Mutating a minibinder against a Sphingobacterium immunity protein

The starting design is a 68-residue minibinder that lays two of its strands along strands of its target, immunity protein 50 of a polymorphic toxin system from an unclassified Sphingobacterium. All structures here are models, and all effects on binding are computed from them rather than measured.

Target sequence: MKRIKNVENITSIYSTWKPSDIAFVKSLEWSIQNVVMVFYCQLRESVDGWPNTSEDFFEVSIIFENISSFKLDFSSAGLQLISGFDILDISDNGLEKINFQIEDYENDSINFCCEEVEINEVSNPVKISIG

Starting binder sequence: QELRLRIEFPDVAADDDAGEVRLSVEIDPAQNKVTVKLSSDDEEVEAPSPESVEASSAGVIVEILPEQ

This is the structural model for those sequences.
């Protein structure tokens, strides 16, 4: 079983954080075999109104190491909501260095595999504009 | 030559009348290949290229550069 590295960088501040709290991609950078993405996150509590664009979002930077099969397909008049973001441990499939699958189970807007997932940075809450 | 991709998604929406923007990205690190397609232009930004490529549609900024 593989675990996300440094997840305590988020959970020490937002103890109930889950990958499904990721709402938008702020930026993406690919270099060599790694992708670094910065996400806008908002805790998804028991309300149907997630995300609430009148409230702040916090930023999470995540490093995805040794990526493969990377596809991203956004169609939006502004920031693309990723309503089904998930990070799955697929290490039991027995494919060497393919340990995680990143997906959007609602809209298939992003899908790729990687060897390791590492939380890099968590930033202070910010207000964003949604078109 | 190694490539680097950077994409920025602005948090200011495009004009409501502009309609949807479509962005398609595929990355194949093993072949040092990246394919980016923005809507309405149907342009494909394909590496490798000897020049830096920068494209934008509805505020989405895409930059493909040689590795530093």
């Amino acid at each position: 079983m593989k675990r996300i590295k440094n997840v305590e960088n988020i959970t020490s501040i937002y103890s109930t954080w889950k990958p499904s709290d990721i709402a938008f991609v702020k930026s993406l950078e690919w270099s060599i075999q790694n992708v670094v993405m910065v996400f806008y996150c908002q805790l998804r509590e028991s309300v149907d109104g997630w995300p609430n664009t009148s409230e702040d979002f916090f930023e999470v930077s995540i490093i995805f190491e040794n990526i493969s099969s990377f596809k991203l397909d956004f169609s939006s008049a502004g920031l693309q909501l990723i309503s089904g973001f998930d990070i799955l441990d697929i290490s039991d499939n027995g494919l060497e260095k393919i340990n995680f699958q990143i997906e959007d189970y609602e809209n298939d807007s992003i899908n790729f595999c990687c060897e390791e997932v590492e939380i890099n940075e968590v930033s202070n809450p910010v207000k964003i504009s949604i078109g | 030559q190694e490539l680097r991709l950077r994409i920025e998604f602005p948090d200011v929406a495009a004009d409501d009348d502009a309609g949807e923007v479509r962005l398609s990205v595929e990355i194949d690190p093993a072949q040092n290949k990246v394919t980016v397609k923005l809507s309405s232009d149907d342009e494909e930004v394909e590496a490798p290229s000897p020049e830096s490529v920068e494209a934008s549609s509805a505020g989405v900024i895409v930059e493909i550069l040689p590795e530093q």

Binder strand 1 and the loop after it form backbone hydrogen bonds with target K26, L28 and W30, while strand 2 pairs with target F70, L72, F74 and S76. Hydrophobic side chains accompany this pairing: binder L5 and I7 rest on target L28, binder L23 and V25 on target L72, and binder L3, L5, I27, P29 and V34 gather around target W30.

Each mutant is made from, and compared with, the best design so far, called the working design. Residues belong to the binder unless marked as the target's.

1. With L5I/E8D, computed binding goes down. I5 keeps the backbone bond and side-chain contact with target W30 but no longer reaches target L28, while position 8 stays peripheral. The beta-branched isoleucine may fit less well than leucine, though E8D could contribute.

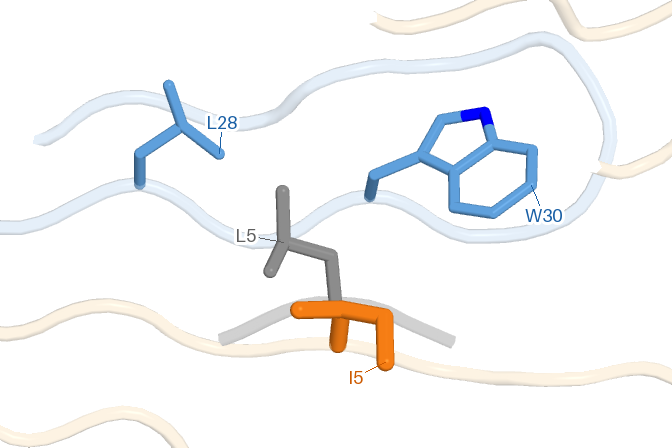
L5I beside target L28 and W30, with the old side chain gray, the new one orange and target residues blue. Here and below, any dashes link polar atoms that lie close in one sampled model; some don't hold up in repeat predictions, and the text doesn't count them.

2. A13L/G19P is predicted to be beneficial and becomes the working design. In the loop, A13 only grazed target G131, whereas L13 lies against target F24, T53 and I130 and forms backbone bonds with target S129 and G131. P19, like the glycine, hardly meets the target. Leucine plausibly anchors the loop in a largely hydrophobic patch, and proline may stiffen it.

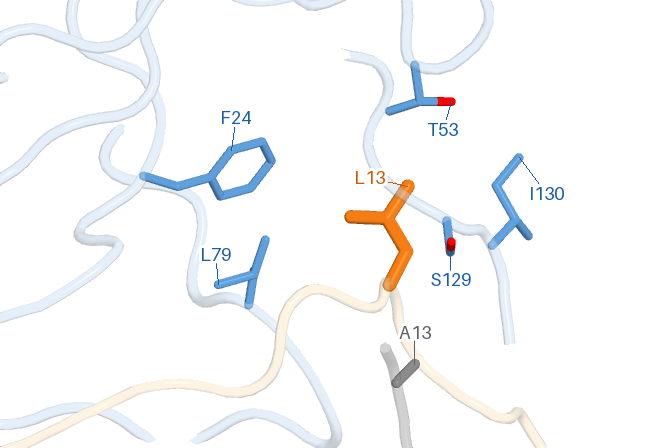
A13L among target F24, T53, S129 and I130, with the old binder laid onto the new pose.

3. R6S/I27T is computed to be strongly unfavorable, and no reliable pose emerges. R6 had formed a salt bridge with target E29, and I27 had nestled against target W30, I67 and F70. Removing the charge or bringing a hydroxyl into that nonpolar cluster could each be costly.

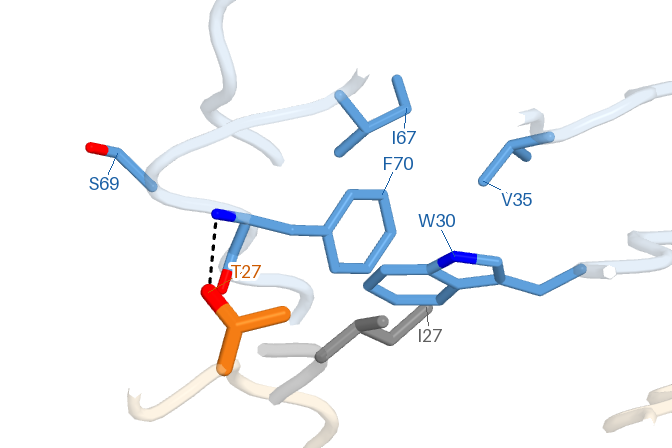
I27T with target W30, I67 and F70.

4. For L5V/R6Y/F9Y/V34F, computed binding goes down sharply. The binder cannot be placed with confidence, so the new contacts are unknown. Because L5 and V34 both touched target W30, shrinking one and enlarging the other may spoil the fit there, but the other mutations cannot be excluded.

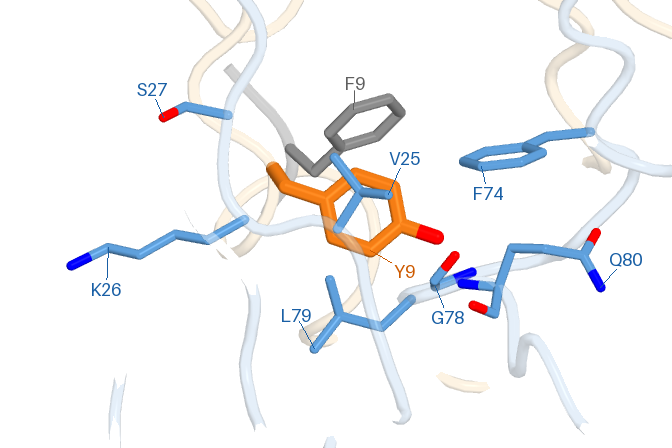
F9Y near target V25, K26 and F74, with the mutant laid onto the earlier pose.

5. P19F/V34I is predicted to be deleterious. F19 only skims target S76 and A77, so its ring finds little to cover, and I34 in strand 3 meets target W30 as valine did. The contacts do not explain the decline.

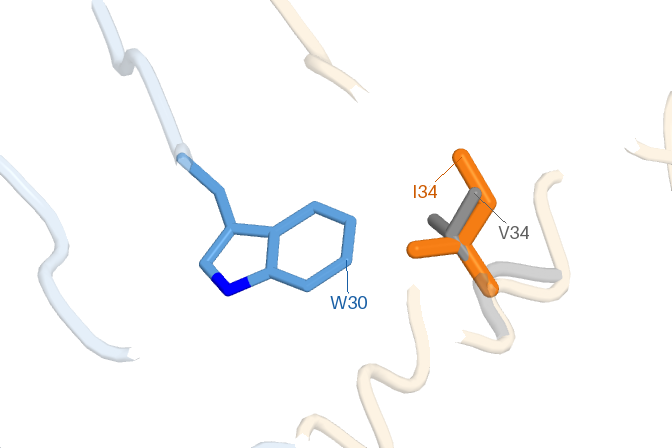
V34I next to target W30.

6. E8A/F9M is predicted to be neutral and is not kept. M9 preserves the backbone bond to target K26 and the contact with target F74, with its side chain leaning on target K26 in place of target V25. Position 8 remains marginal. A flexible hydrophobic chain seems able to stand in for the ring.

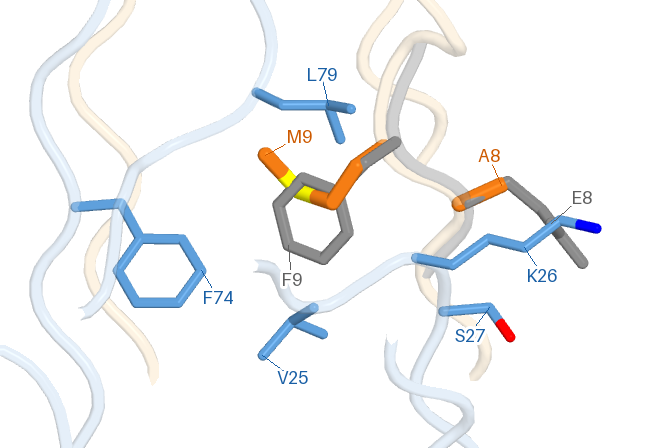
F9M and E8A near target V25, K26, S27 and F74.

7. Computed binding goes far down with D11E/E20N/E26D/I27A, which has no dependable pose. Previously D11 and E20 hydrogen-bonded to target Y40 and S75, respectively, and E26 lay against target K71. Alanine probably underfills the space I27 occupied beside target W30 and F70, although its effect is not isolated.

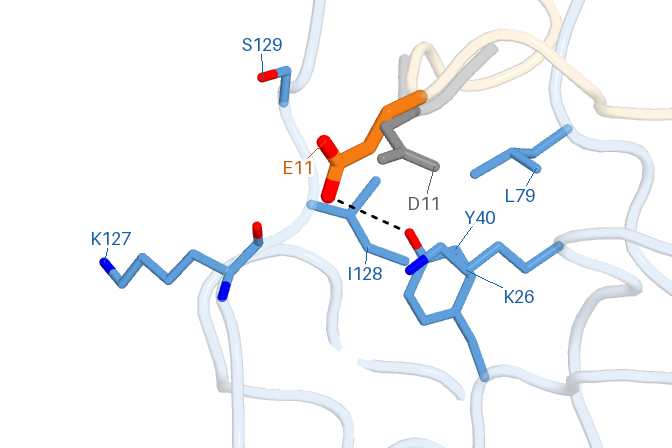
D11E with target Y40, I128 and S129.

8. A14P/E20P is computed to be favorable and is carried forward. P14 reaches target F24, where alanine had only brushed target A77 and G78. P20 gives up the hydrogen bond to target S75 but stays against target S76. The prolines may hold the loop in a suitable shape while adding nonpolar contact.

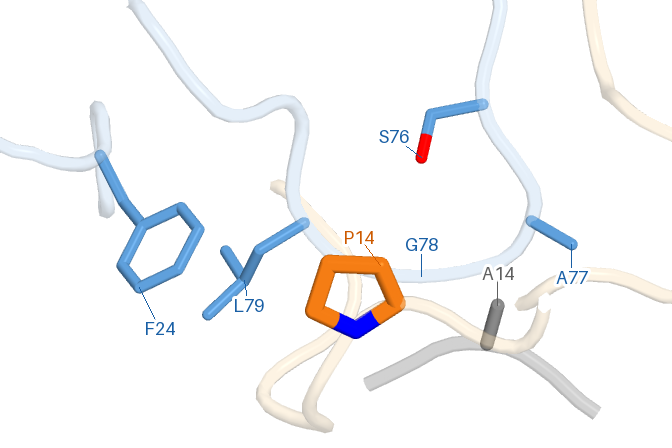
A14P with target F24, A77 and G78.

9. L5I/A18T is predicted to be deleterious. T18 gains contact with target A77 from the loop, but I5 again loses target L28. Seeing the same loss with a different companion mutation strengthens the inference that leucine's shape matters at position 5.

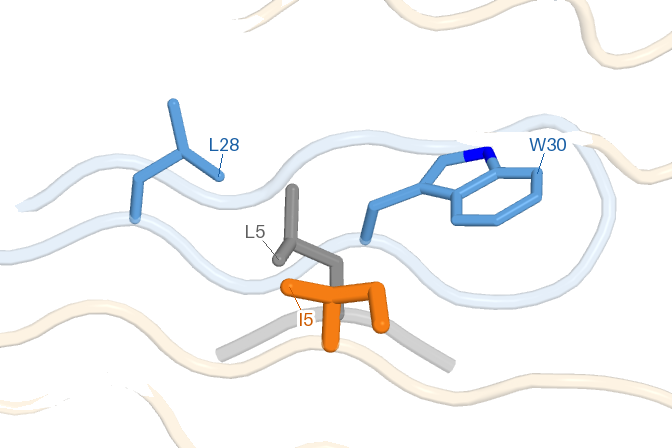
L5I with target L28 and W30.

10. With I7V/L13V, computed binding goes down. V7 retains its contacts with target L28. V13 still touches target T53 and I128 but lets go of target F24 and I130, and P14 also leaves target F24. Valine appears too short for this patch, though trimming I7 may cost something too.

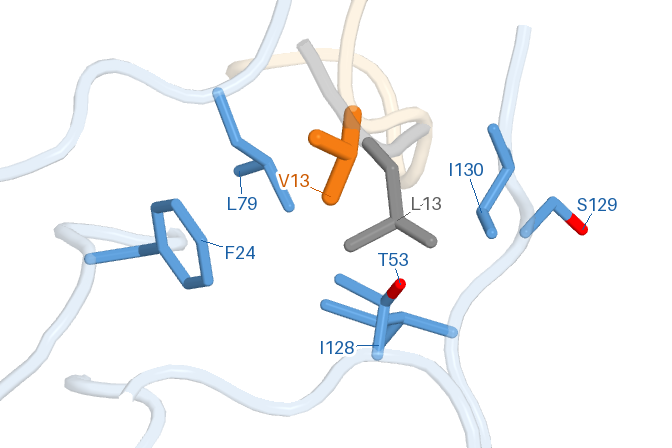
L13V among target F24, T53, I128 and I130.

11. R6W/F9Y/D11G/E26L is computed to be very unfavorable. W6 spreads over target S27, L28 and E29, and L26 still meets target K71. However, Y9 shifts from target V25 toward target G78 and L79, and G11 trades the hydrogen bond with target Y40 for a backbone bond with target S129. A looser loop may outweigh the added contact, but the cause is unresolved.

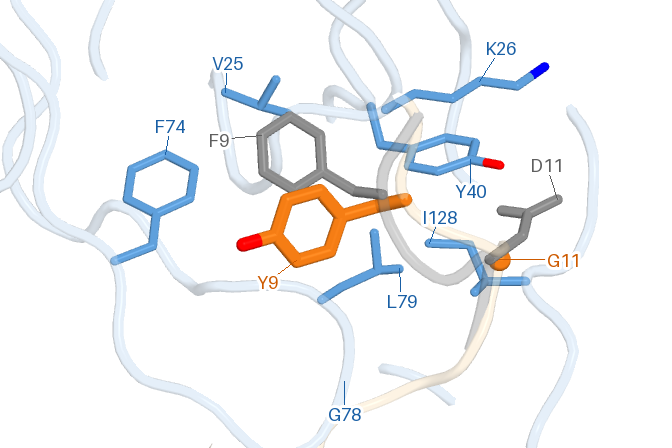
F9Y and D11G near target V25, Y40, F74 and L79.

12. F9Y/R22V leaves computed binding about the same, and the working design stands. Y9 keeps target F74 and turns toward target L79 and Q80, while position 22 in strand 2 stays at the fringe. Tyrosine thus seems tolerated, suggesting that it was not by itself behind the losses in mutants 4 and 11.

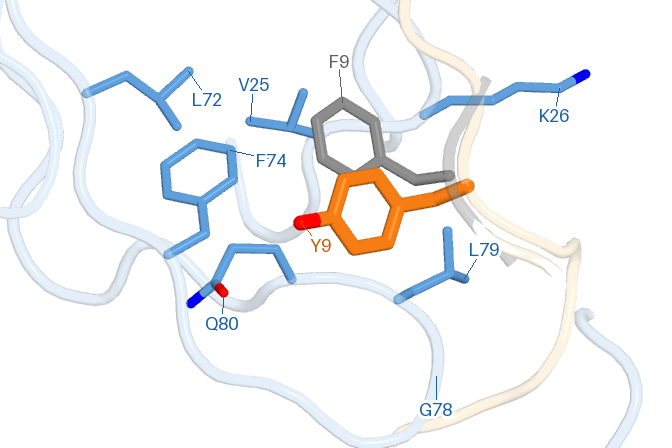
F9Y with target F74, L79 and Q80.

13. R6Q/F9Y/L23I/E26N is predicted to be strongly deleterious. Q6 gains a hydrogen bond to target E29, but I23 loses target L72, N26 draws back from target K71, and I7 slips off target L28. Since Y9 seems tolerated, thinner packing along both strands is the likelier explanation.

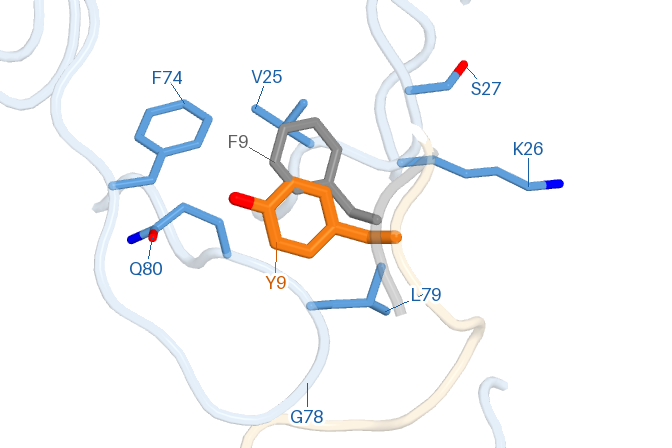
F9Y beside target K26, F74, L79 and Q80.

14. L5Y/E26Y sends computed binding far down. Y26 maintains contact with target K71, but Y5 loses target L28, and both L3 and P29 come away from target W30. The bulky ring at position 5 may disturb the cluster around that tryptophan, although a cost from Y26 remains possible.

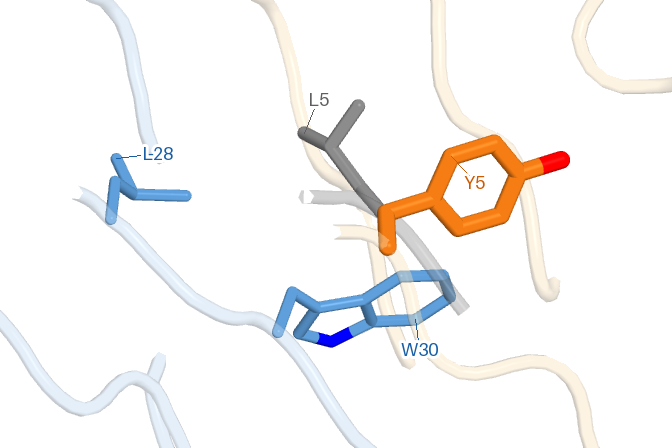
L5Y with target L28 and W30.

15. L5I/I7G/L13I/E26P is computed to be highly unfavorable, with no trustworthy pose. Glycine removes the side chain that I7 set against target L28, and both glycine and proline tend to destabilize strands. Both pairing strands may therefore suffer, on top of any cost from reshaping L5 and L13.

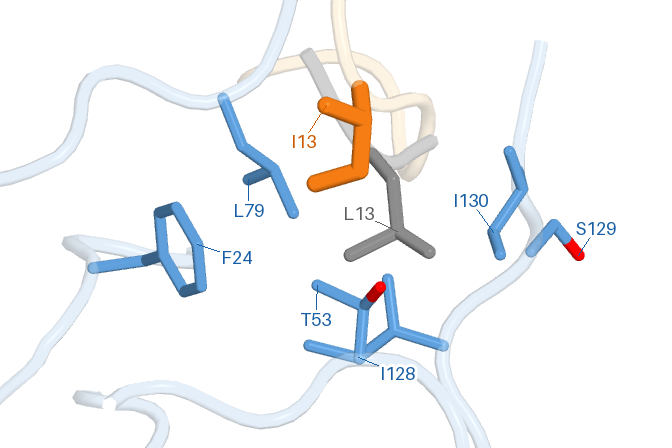
L13I near target F24, T53, I128 and I130.

16. With V25Y/N32V, computed binding goes down steeply and the binder's placement becomes uncertain. V25 sat against target F70 and L72 within the strand 2 pairing, whereas N32 only grazed target W30. Tyrosine is plausibly too large for the valine's space.

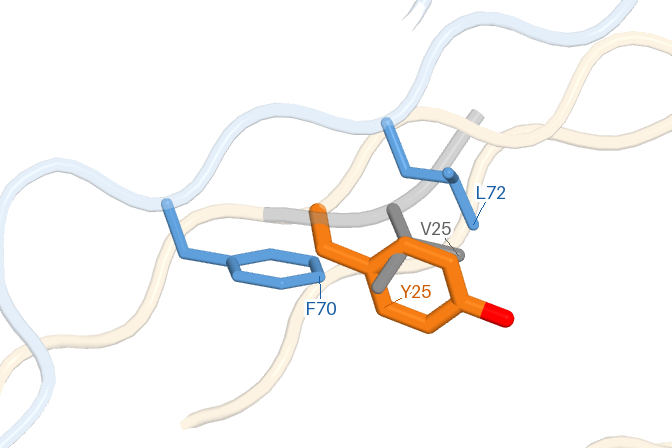
V25Y with target F70 and L72.

17. L13A/P19G/P20E/S24Q is predicted to be highly deleterious. A13 abandons the patch around target F24 and I130 for target A77, and V12 loses its backbone bond to target L79. E20 recovers the hydrogen bond to target S75, while G19 and Q24 make little contact. Undoing these earlier mutations supports the value of an anchored, stiffened loop.

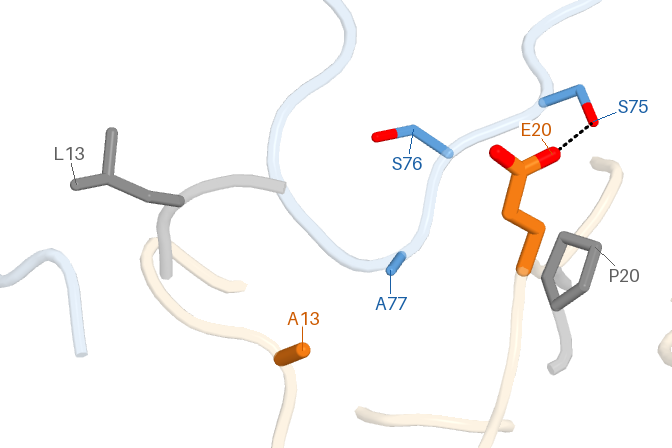
L13A and P20E near target S75, S76 and A77, with the old binder laid onto the new pose.

18. I7V/V25K is computed to be strongly unfavorable and yields no reliable pose. I7V accompanied a smaller decline in mutant 10, so suspicion falls on K25, which would bring a long, charged chain against the hydrophobic target F70 and L72.

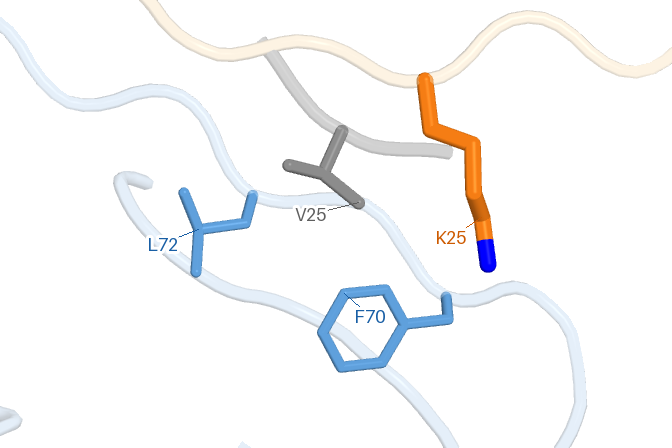
V25K beside target F70 and L72, with the mutant laid onto the earlier pose.

19. With F9M/N32Q/K33R/L65A, computed binding goes up, and the mutations are kept. The longer Q32 in strand 3 rests on target W30 and hydrogen-bonds to the backbone of target I32. M9 retains target K26 and F74, and neither R33 nor A65 makes lasting contact. Since F9M was part of a neutral mutant, Q32 is a plausible contributor, though no mutant isolates it.

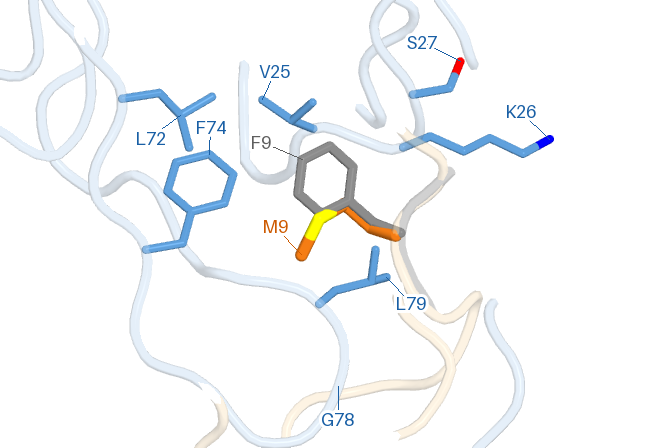
F9M with target V25, K26 and F74.

Mutant 19 is the best design overall, with computed binding far above that of the start. It carries F9M/A13L/A14P/G19P/E20P/N32Q/K33R/L65A, and its interface is predicted with confidence.

Final binder sequence: QELRLRIEMPDVLPDDDAPPVRLSVEIDPAQQRVTVKLSSDDEEVEAPSPESVEASSAGVIVEIAPEQ

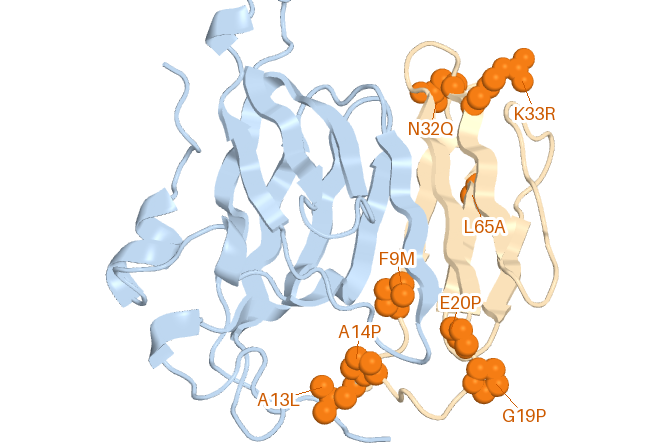
The final complex, with the target pale blue, the binder pale orange and side chains that differ from the start as orange spheres.

Against this target, the predictions favor backbone pairing along both binder strands, supported by closely fitting aliphatic side chains: L5 and I7 at target L28, L23 and V25 at target L72, and I27 at target W30 and F70. In the loop they favor a leucine at 13 that reaches target F24 and I130, together with prolines at 14, 19 and 20. Position 9 accepts phenylalanine, methionine or tyrosine against target F74, and glutamine appears to suit position 32 beside target W30.

Because the mutations came in groups, preferences at single positions remain inferences. With that caution, the predictions argue against beta-branched or aromatic residues at 5, shorter side chains at 13, bulk or charge at 25, small or polar residues at 27, and glycine or proline within the pairing strands.